Q: The target is a KilA-N DNA-binding domain-containing protein: MTTQVSVETLSTITYKQIPVITTELLAHLYGTEAICIRQNHHENKGRFIEEKHFFKLEGETLREFKHRVAFNYSVKIARNVRSLILWTERGAARHAKMLETDRA

The starting design is a 94-residue minibinder: SKRMIRRIARAKRRVERMLRKVIREGGSGHDIKFLKILIAQFDFLTDRLRSLDRRKARTRSRRERREIEEEIENAKASAELLMRLFEMFLKRIQ

Folding the sequences together gives this model.
Amino acid sequence: MTTQVSVETLSTITYKQIPVITTELLAHLYGTEAICIRQNHHENKGRFIEEKHFFKLEGETLREFKHRVAFNYSVKIARNVRSLILWTERGAARHAKMLETDRA
Amino acid sequence: SKRMIRRIARAKRRVERMLRKVIREGGSGHDIKFLKILIAQFDFLTDRLRSLDRRKARTRSRRERREIEEEIENAKASAELLMRLFEMFLKRIQ
């Protein structure tokens, strides 16, 4: 029986041969909520560059990714997930610097 | 991949010690969840690297061998990212 997990429990995988992490793991790393990570991204869009700091997956790209992770990792992303942001190390580090300043 | 697997084992032991410390000291649910995820991911990556090493040894196709080598490098890169995330965690809790 394949273990079904939500996208929030995916921790690290590779996308376009770059290791990436989910917003949920990033939130845990910094001791905050996923909504805070999303808010920081929204409020600072000019500081986060797609393909450098994150990948946004939606539509066909997301469907293809869901297939790949199910095949390669036996992990099923819920069908109601319509978009997904995957953070690179550079994106994670950028969030960390901003969140650290807010907490200080 | 034997060298990376040993590195993962050492990193996992460090994370396990930190998890025990965090639990003992009444640490946050976020911290406990982060550390547990790292441990599970290190176990997953160890198993994946062993599986990929076995497949690489058995393949007769140069094309398949190259694809397996790419997946090995992807798994190594993921492990290194997790190790760096653990270091970031340690800096945060100082």
């Amino acid at each position: 029986m394949t273990t079904q997990v939500s996208v929030e429990t995916l921790s690290t995988i590779t996308y376009k041969q770059i290791p990436v992490i989910t917003t949920e793991l990033l939130a845990h790393l910094y001791g905050t909520e996923a909504i805070c990570i999303r808010q920081n991204h929204h409020e600072n869009k000019g500081r986060f560059i797609e393909e450098k700091h994150f990948f946004k997956l939606e539509g066909e790209t997301l469907r293809e990714f869901k297939h790949r992770v199910a095949f390669n990792y036996s992990v099923k992303i819920a069908r109601n997930v319509r978009s997904l942001i995957l953070w690179t190390e550079r994106g994670a580090a950028r969030h960390a610097k901003m969140l650290e300043t807010d907490r200080a | 991949s034997k060298r990376m697997i040993r590195r993962i084992a050492r990193a996992k032991r460090r994370v396990e010690r930190m998890l025990r410390k965090v639990i003992r000291e009444g640490g946050s649910g976020h911290d406990i969840k982060f550390l547990k995820i790292l441990i599970a991911q290190f176990d997953f990556l160890t198993d994946r690297l062993r599986s990929l090493d076995r497949r690489k040894a058995r393949t007769r196709s140069r094309r398949e061998r190259r694809e397996i080598e790419e997946e090995i490098e992807n798994a190594k890169a993921s492990a290194e990212l997790l190790m760096r995330l653990f270091e970031m965690f340690l800096k945060r809790i100082q």

How does it sit?

A: Its second helix lies against the target's Thr12, Leu25, His28 and Tyr73, while its third runs from the target's Gln17 across Pro19 and Ile21 to Tyr30. All structures and binding effects here are computed, not measured.

Q: The first step is H30R/R48E/R84Y. Binder His30 hydrogen-bonds to the target's His28, Glu33 and Thr32 backbone, Arg48 touches target Tyr73, and Arg84 forms a salt bridge with target Glu89. What happens?

A: Predicted binding is greatly reduced, with no reliable pose. Disturbing the histidine's hydrogen bonds while removing the salt bridge may be too much.

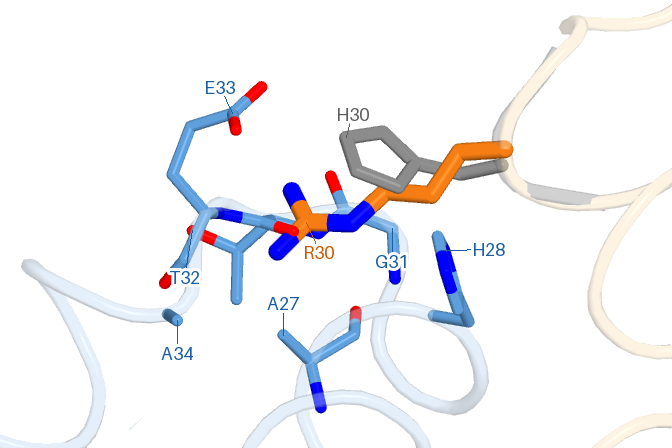
H30R near target His28, Thr32 and Glu33, with the old side chain gray, the new one orange and target residues blue. In every panel, a dashed line is a polar contact in that particular model; the text follows the consensus of the predictions, so the two can differ.

Q: What about Q41H/A77L? Binder Gln41 rests on target Thr12, and Ala77 on target Pro19.

A: It is predicted to bind more weakly. His41 adds hydrogen bonds to the target's Ser11 and Thr9 backbone, and Leu77 still meets Pro19, so the contacts leave the loss unexplained.

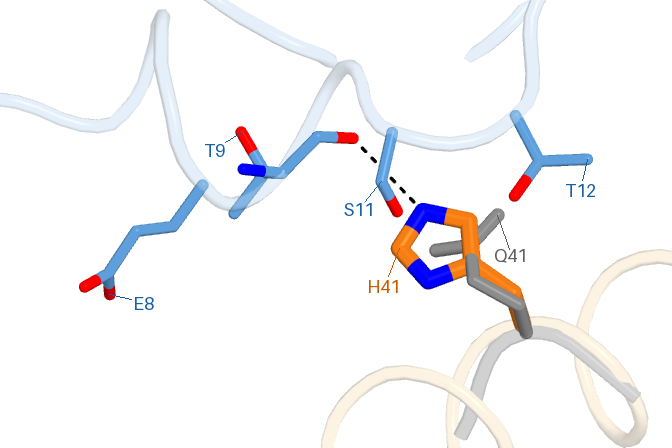
Q41H beside target Thr9, Ser11 and Thr12.

Q: And H30Q/F34L/S78R? Besides His30, this changes binder Phe34, nestled against target Leu25, His28 and Leu29, and Ser78, which grazes target Thr12 through Thr14 and Pro19.

A: Predicted binding is sharply reduced, and the placement is uncertain. Leucine may underfill the phenylalanine's hydrophobic site, or arginine may crowd the target's strand.

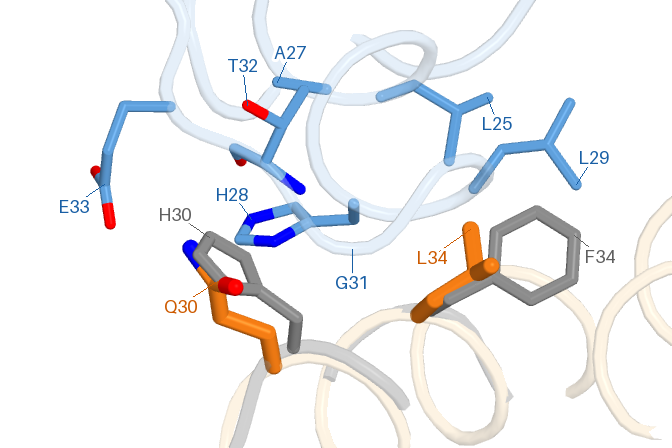
H30Q/F34L with target Leu25, His28, Leu29 and Glu33.

Q: How does N74Y/R84K fare? Binder Asn74 touches target Thr14, and Arg84 pairs with target Glu89.

A: It is predicted to bind far more weakly. Tyr74 reaches the target's Thr14 and Gln17, and Lys84 keeps the salt bridge, so no lost contact accounts for it.

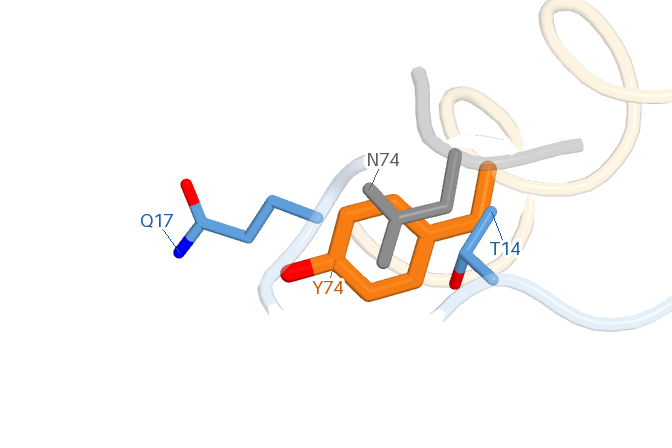
N74Y next to target Thr14 and Gln17.

Q: Q41G/A77R changes the binder residues on target Thr12 and Pro19 again. With what result?

A: It is predicted to bind more tightly and becomes the best design so far, carrying both mutations forward. Gly41 only brushes Thr12, which binder Phe44 now reaches, and Arg77 lies on Pro19. Removing a side chain may let the helix settle closer, though either mutation could be responsible.

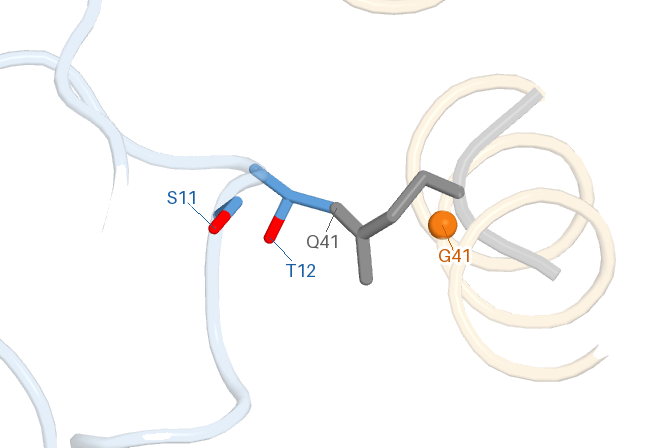
Q41G beside target Ser11 and Thr12.

Q: From there, what does F34L/N74Y/R77V do? These binder positions face the target's Leu25 patch, Thr14 and Pro19, respectively.

A: Predicted binding is much reduced. The binder shifts: Tyr74 lands on target Val81 and Leu84, Val77 meets target Ile77, and His30 loses target His28 and Thr32. Without Phe34's ring, the original pose may be poorly anchored.

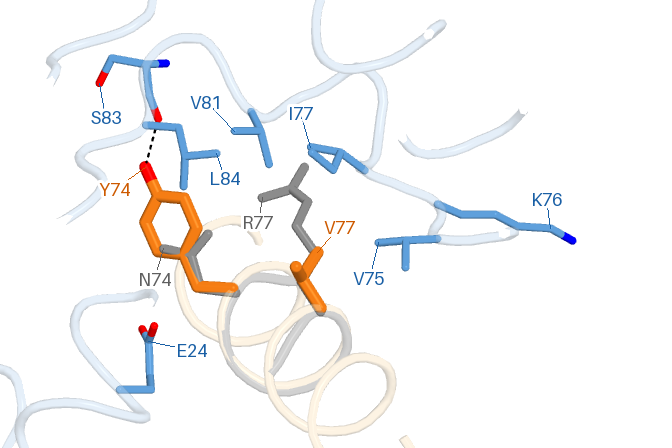
N74Y/R77V with target Ile77, Val81, Ser83 and Leu84.

Q: Consider K33D/R84K/L85F. Binder Lys33 leans on target His28, Arg84 on target Glu89, and Leu85 on target Ile21.

A: This is predicted to bind much more weakly, without a dependable pose. Phenylalanine may fit Leu85's space badly, though R84K also accompanied an earlier loss.

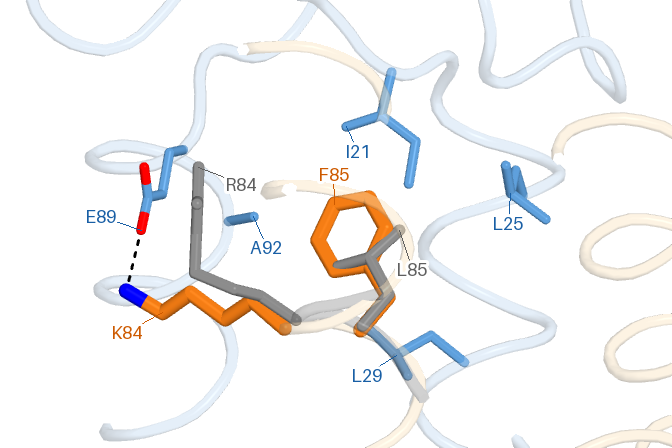
L85F/R84K near target Ile21, Leu29 and Glu89.

Q: What of L45I/R77T/L81I? Binder Leu45 touches target Thr12, Arg77 target Pro19, and Leu81 target Pro19, Ile21 and Glu89.

A: Predicted binding is heavily reduced, and no clear arrangement emerges. All the replacements branch near the backbone, which may suit these helices and their packing poorly.

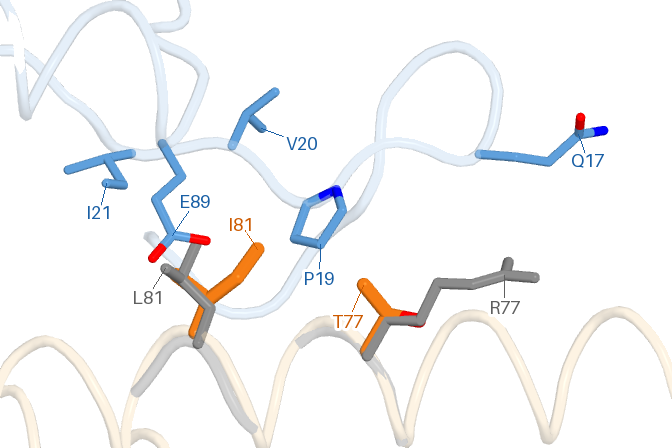
L81I/R77T by target Gln17, Pro19, Ile21 and Glu89.

Q: And N74Y/R92N? Binder Asn74 sits on target Thr14, while Arg92 contacts target Tyr30 and hydrogen-bonds to the target's Leu29 backbone.

A: It is predicted to bind far more weakly, with its position unresolved. Asparagine is probably too short for that backbone bond, and Tyr74 again accompanies a large loss.

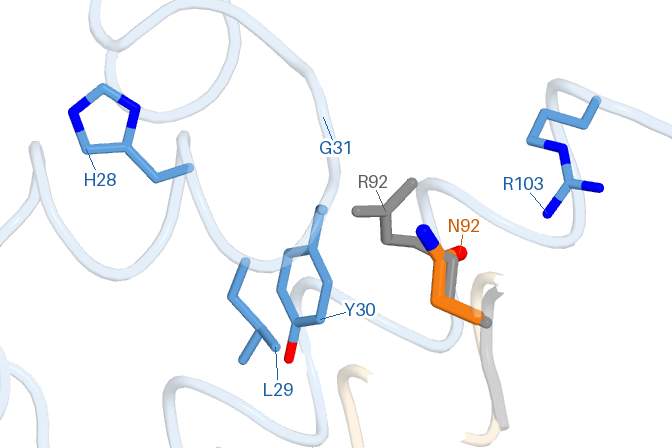
R92N near target Leu29 and Tyr30.

Q: How about K33R/L85G, where the old binder residues touch target His28 and Ile21?

A: Predicted binding is severely reduced, leaving no trustworthy pose. Arginine keeps the charge, so glycine is the likelier cause, as it removes hydrophobic packing and can loosen a helix.

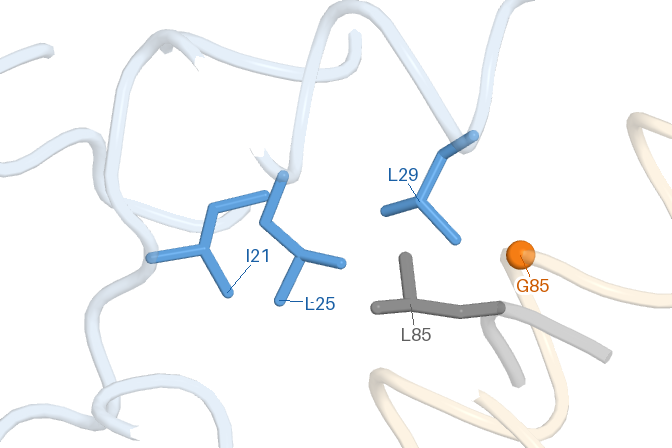
L85G facing target Ile21, Leu25 and Leu29.

Q: What comes of I37S/E70Y? Binder Ile37 contacts target Leu25, and Glu70 hydrogen-bonds to target Gln17.

A: Predicted binding is essentially unchanged, and neither mutation is kept. Ser37 touches target Glu8 instead, Tyr70 preserves the bond to Gln17, and His30 gains packing against target Glu33. These positions may be tolerant, or the effects may cancel.

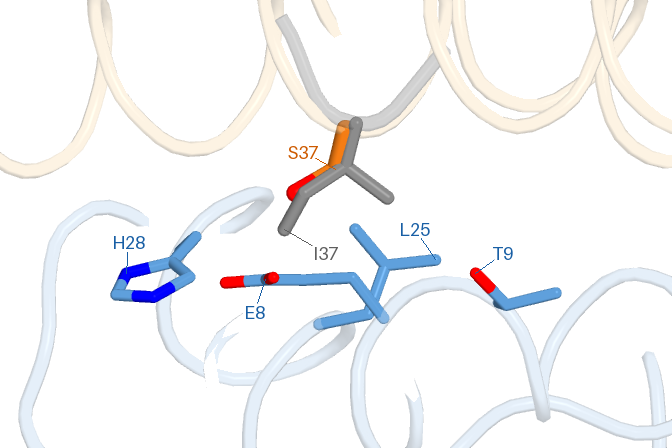
I37S with target Glu8, Thr9 and Leu25.

Q: And F34H/S78Q? Binder Phe34 covers the target's Leu25 patch, and Ser78 now touches target Thr12.

A: The variant is predicted to bind much more weakly and has no convincing pose. A polar ring probably suits the leucines poorly, and glutamine may need more room than serine.

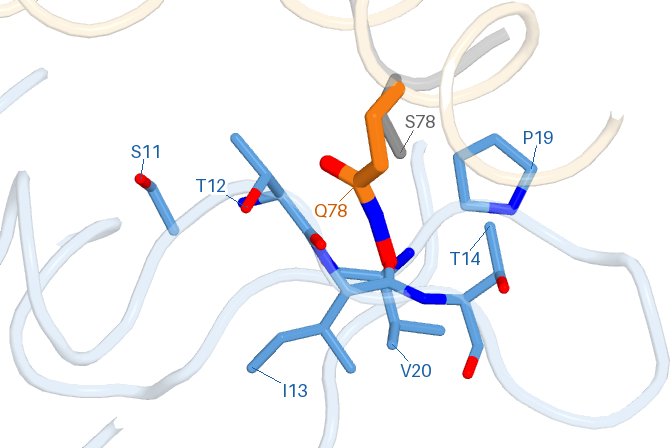
S78Q near target Thr12, Thr14 and Pro19.

Q: What does G41N/R48E do? Binder Gly41 skims target Thr12, while Arg48 touches target Tyr73 and hydrogen-bonds to the target's Asn72 backbone.

A: Predicted binding is reduced. Asn41 bonds to the target's Ser11 backbone, but Glu48 loses both partners and only grazes Thr12. Glutamate cannot donate arginine's hydrogen bond, which may outweigh the gain.

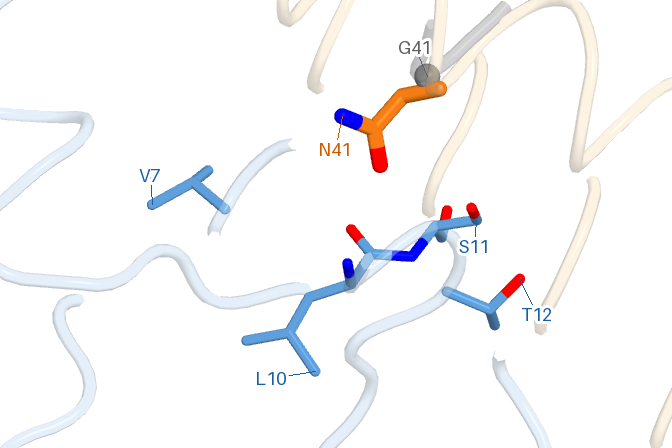
G41N beside target Ser11 and Thr12.

Q: What about E71D/L81Q? Binder Glu71 hardly reaches target Tyr73, while Leu81 sits among target Pro19, Ile21 and Glu89.

A: It is predicted to bind far more weakly, with an uncertain pose. A polar amide in Leu81's largely hydrophobic site seems the likelier problem.

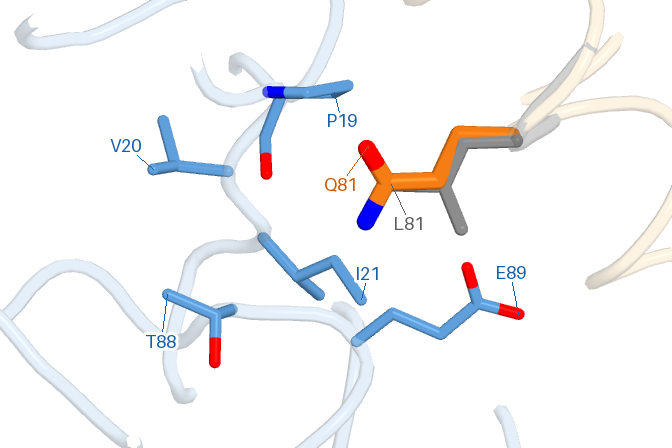
L81Q with target Pro19, Ile21 and Glu89.

Q: And L85V/R92M? Binder Leu85 meets target Ile21, and Arg92 holds target Leu29 and Tyr30.

A: Predicted binding is greatly reduced, and the binder cannot be placed reliably. Valine may fall short of Ile21, and methionine cannot replace arginine's hydrogen bond.

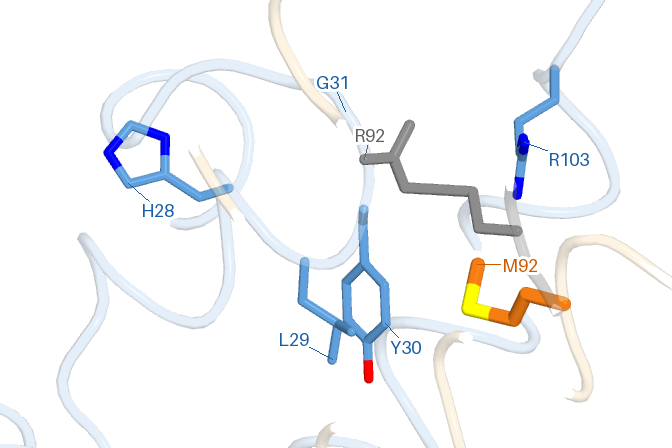
R92M near target Leu29 and Tyr30.

Q: How does K36Q/N74D/L82N fare? Binder Lys36 has no consistent target partner, Asn74 touches target Thr14, and Leu82 just skirts target Ser11 and Thr12.

A: It is predicted to bind more tightly, and all three mutations are kept. Asp74 makes a backbone hydrogen bond with Thr14, Asn82 bonds to Ser11 and Thr12, and Gln36 still lacks a partner. Binder Ser78 also bonds to Thr14, Ile37 reaches Ser11 and Arg77 reaches target Gln17, though Phe44 and Leu45 leave Thr12. Small polar groups plausibly suit this hydroxyl-rich stretch, but no mutation can be credited alone.

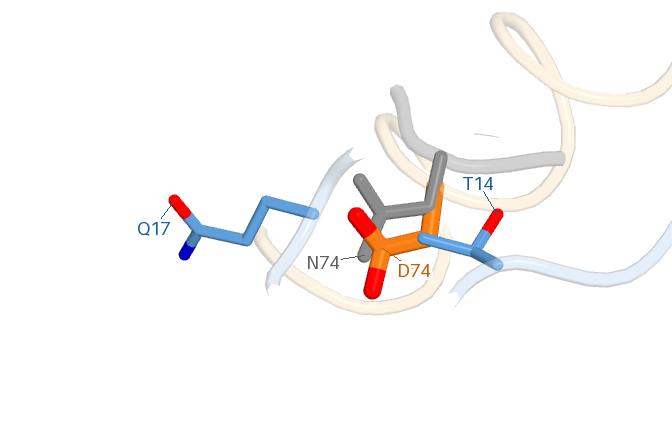
N74D next to target Thr14 and Gln17.

Q: Which design is best overall?

A: That one, combining K36Q/Q41G/N74D/A77R/L82N. It has a confidently modelled interface and is predicted to bind more tightly than the start: SKRMIRRIARAKRRVERMLRKVIREGGSGHDIKFLQILIAGFDFLTDRLRSLDRRKARTRSRRERREIEEEIEDAKRSAELNMRLFEMFLKRIQ

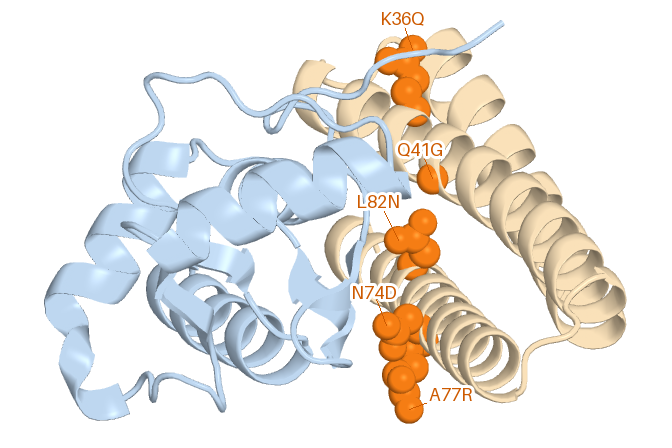
The final complex, with the target pale blue, the binder pale orange and side chains that differ from the start as orange spheres.

Q: What does this target want from a binder?

A: The predictions favor a hydrophobic center: binder Phe34 on the target's Leu25, His28 and Leu29, Leu81 on its Pro19, and Leu85 on its Ile21. Around that, they favor His30 bonding to target His28 and Glu33, Arg84 pairing with target Glu89, and Arg48 and Arg92 reaching the target's backbone. Along the target's Ser11 to Thr14, they favor small polar partners at binder positions 74, 78 and 82, with glycine at 41 and arginine at 77 over target Pro19.

They disfavor tyrosine at 74, longer side chains at 78, glutamate at 48, and even conservative swaps at 34, 81, 84 and 85. Since mutations always came in groups, each of these preferences is an inference.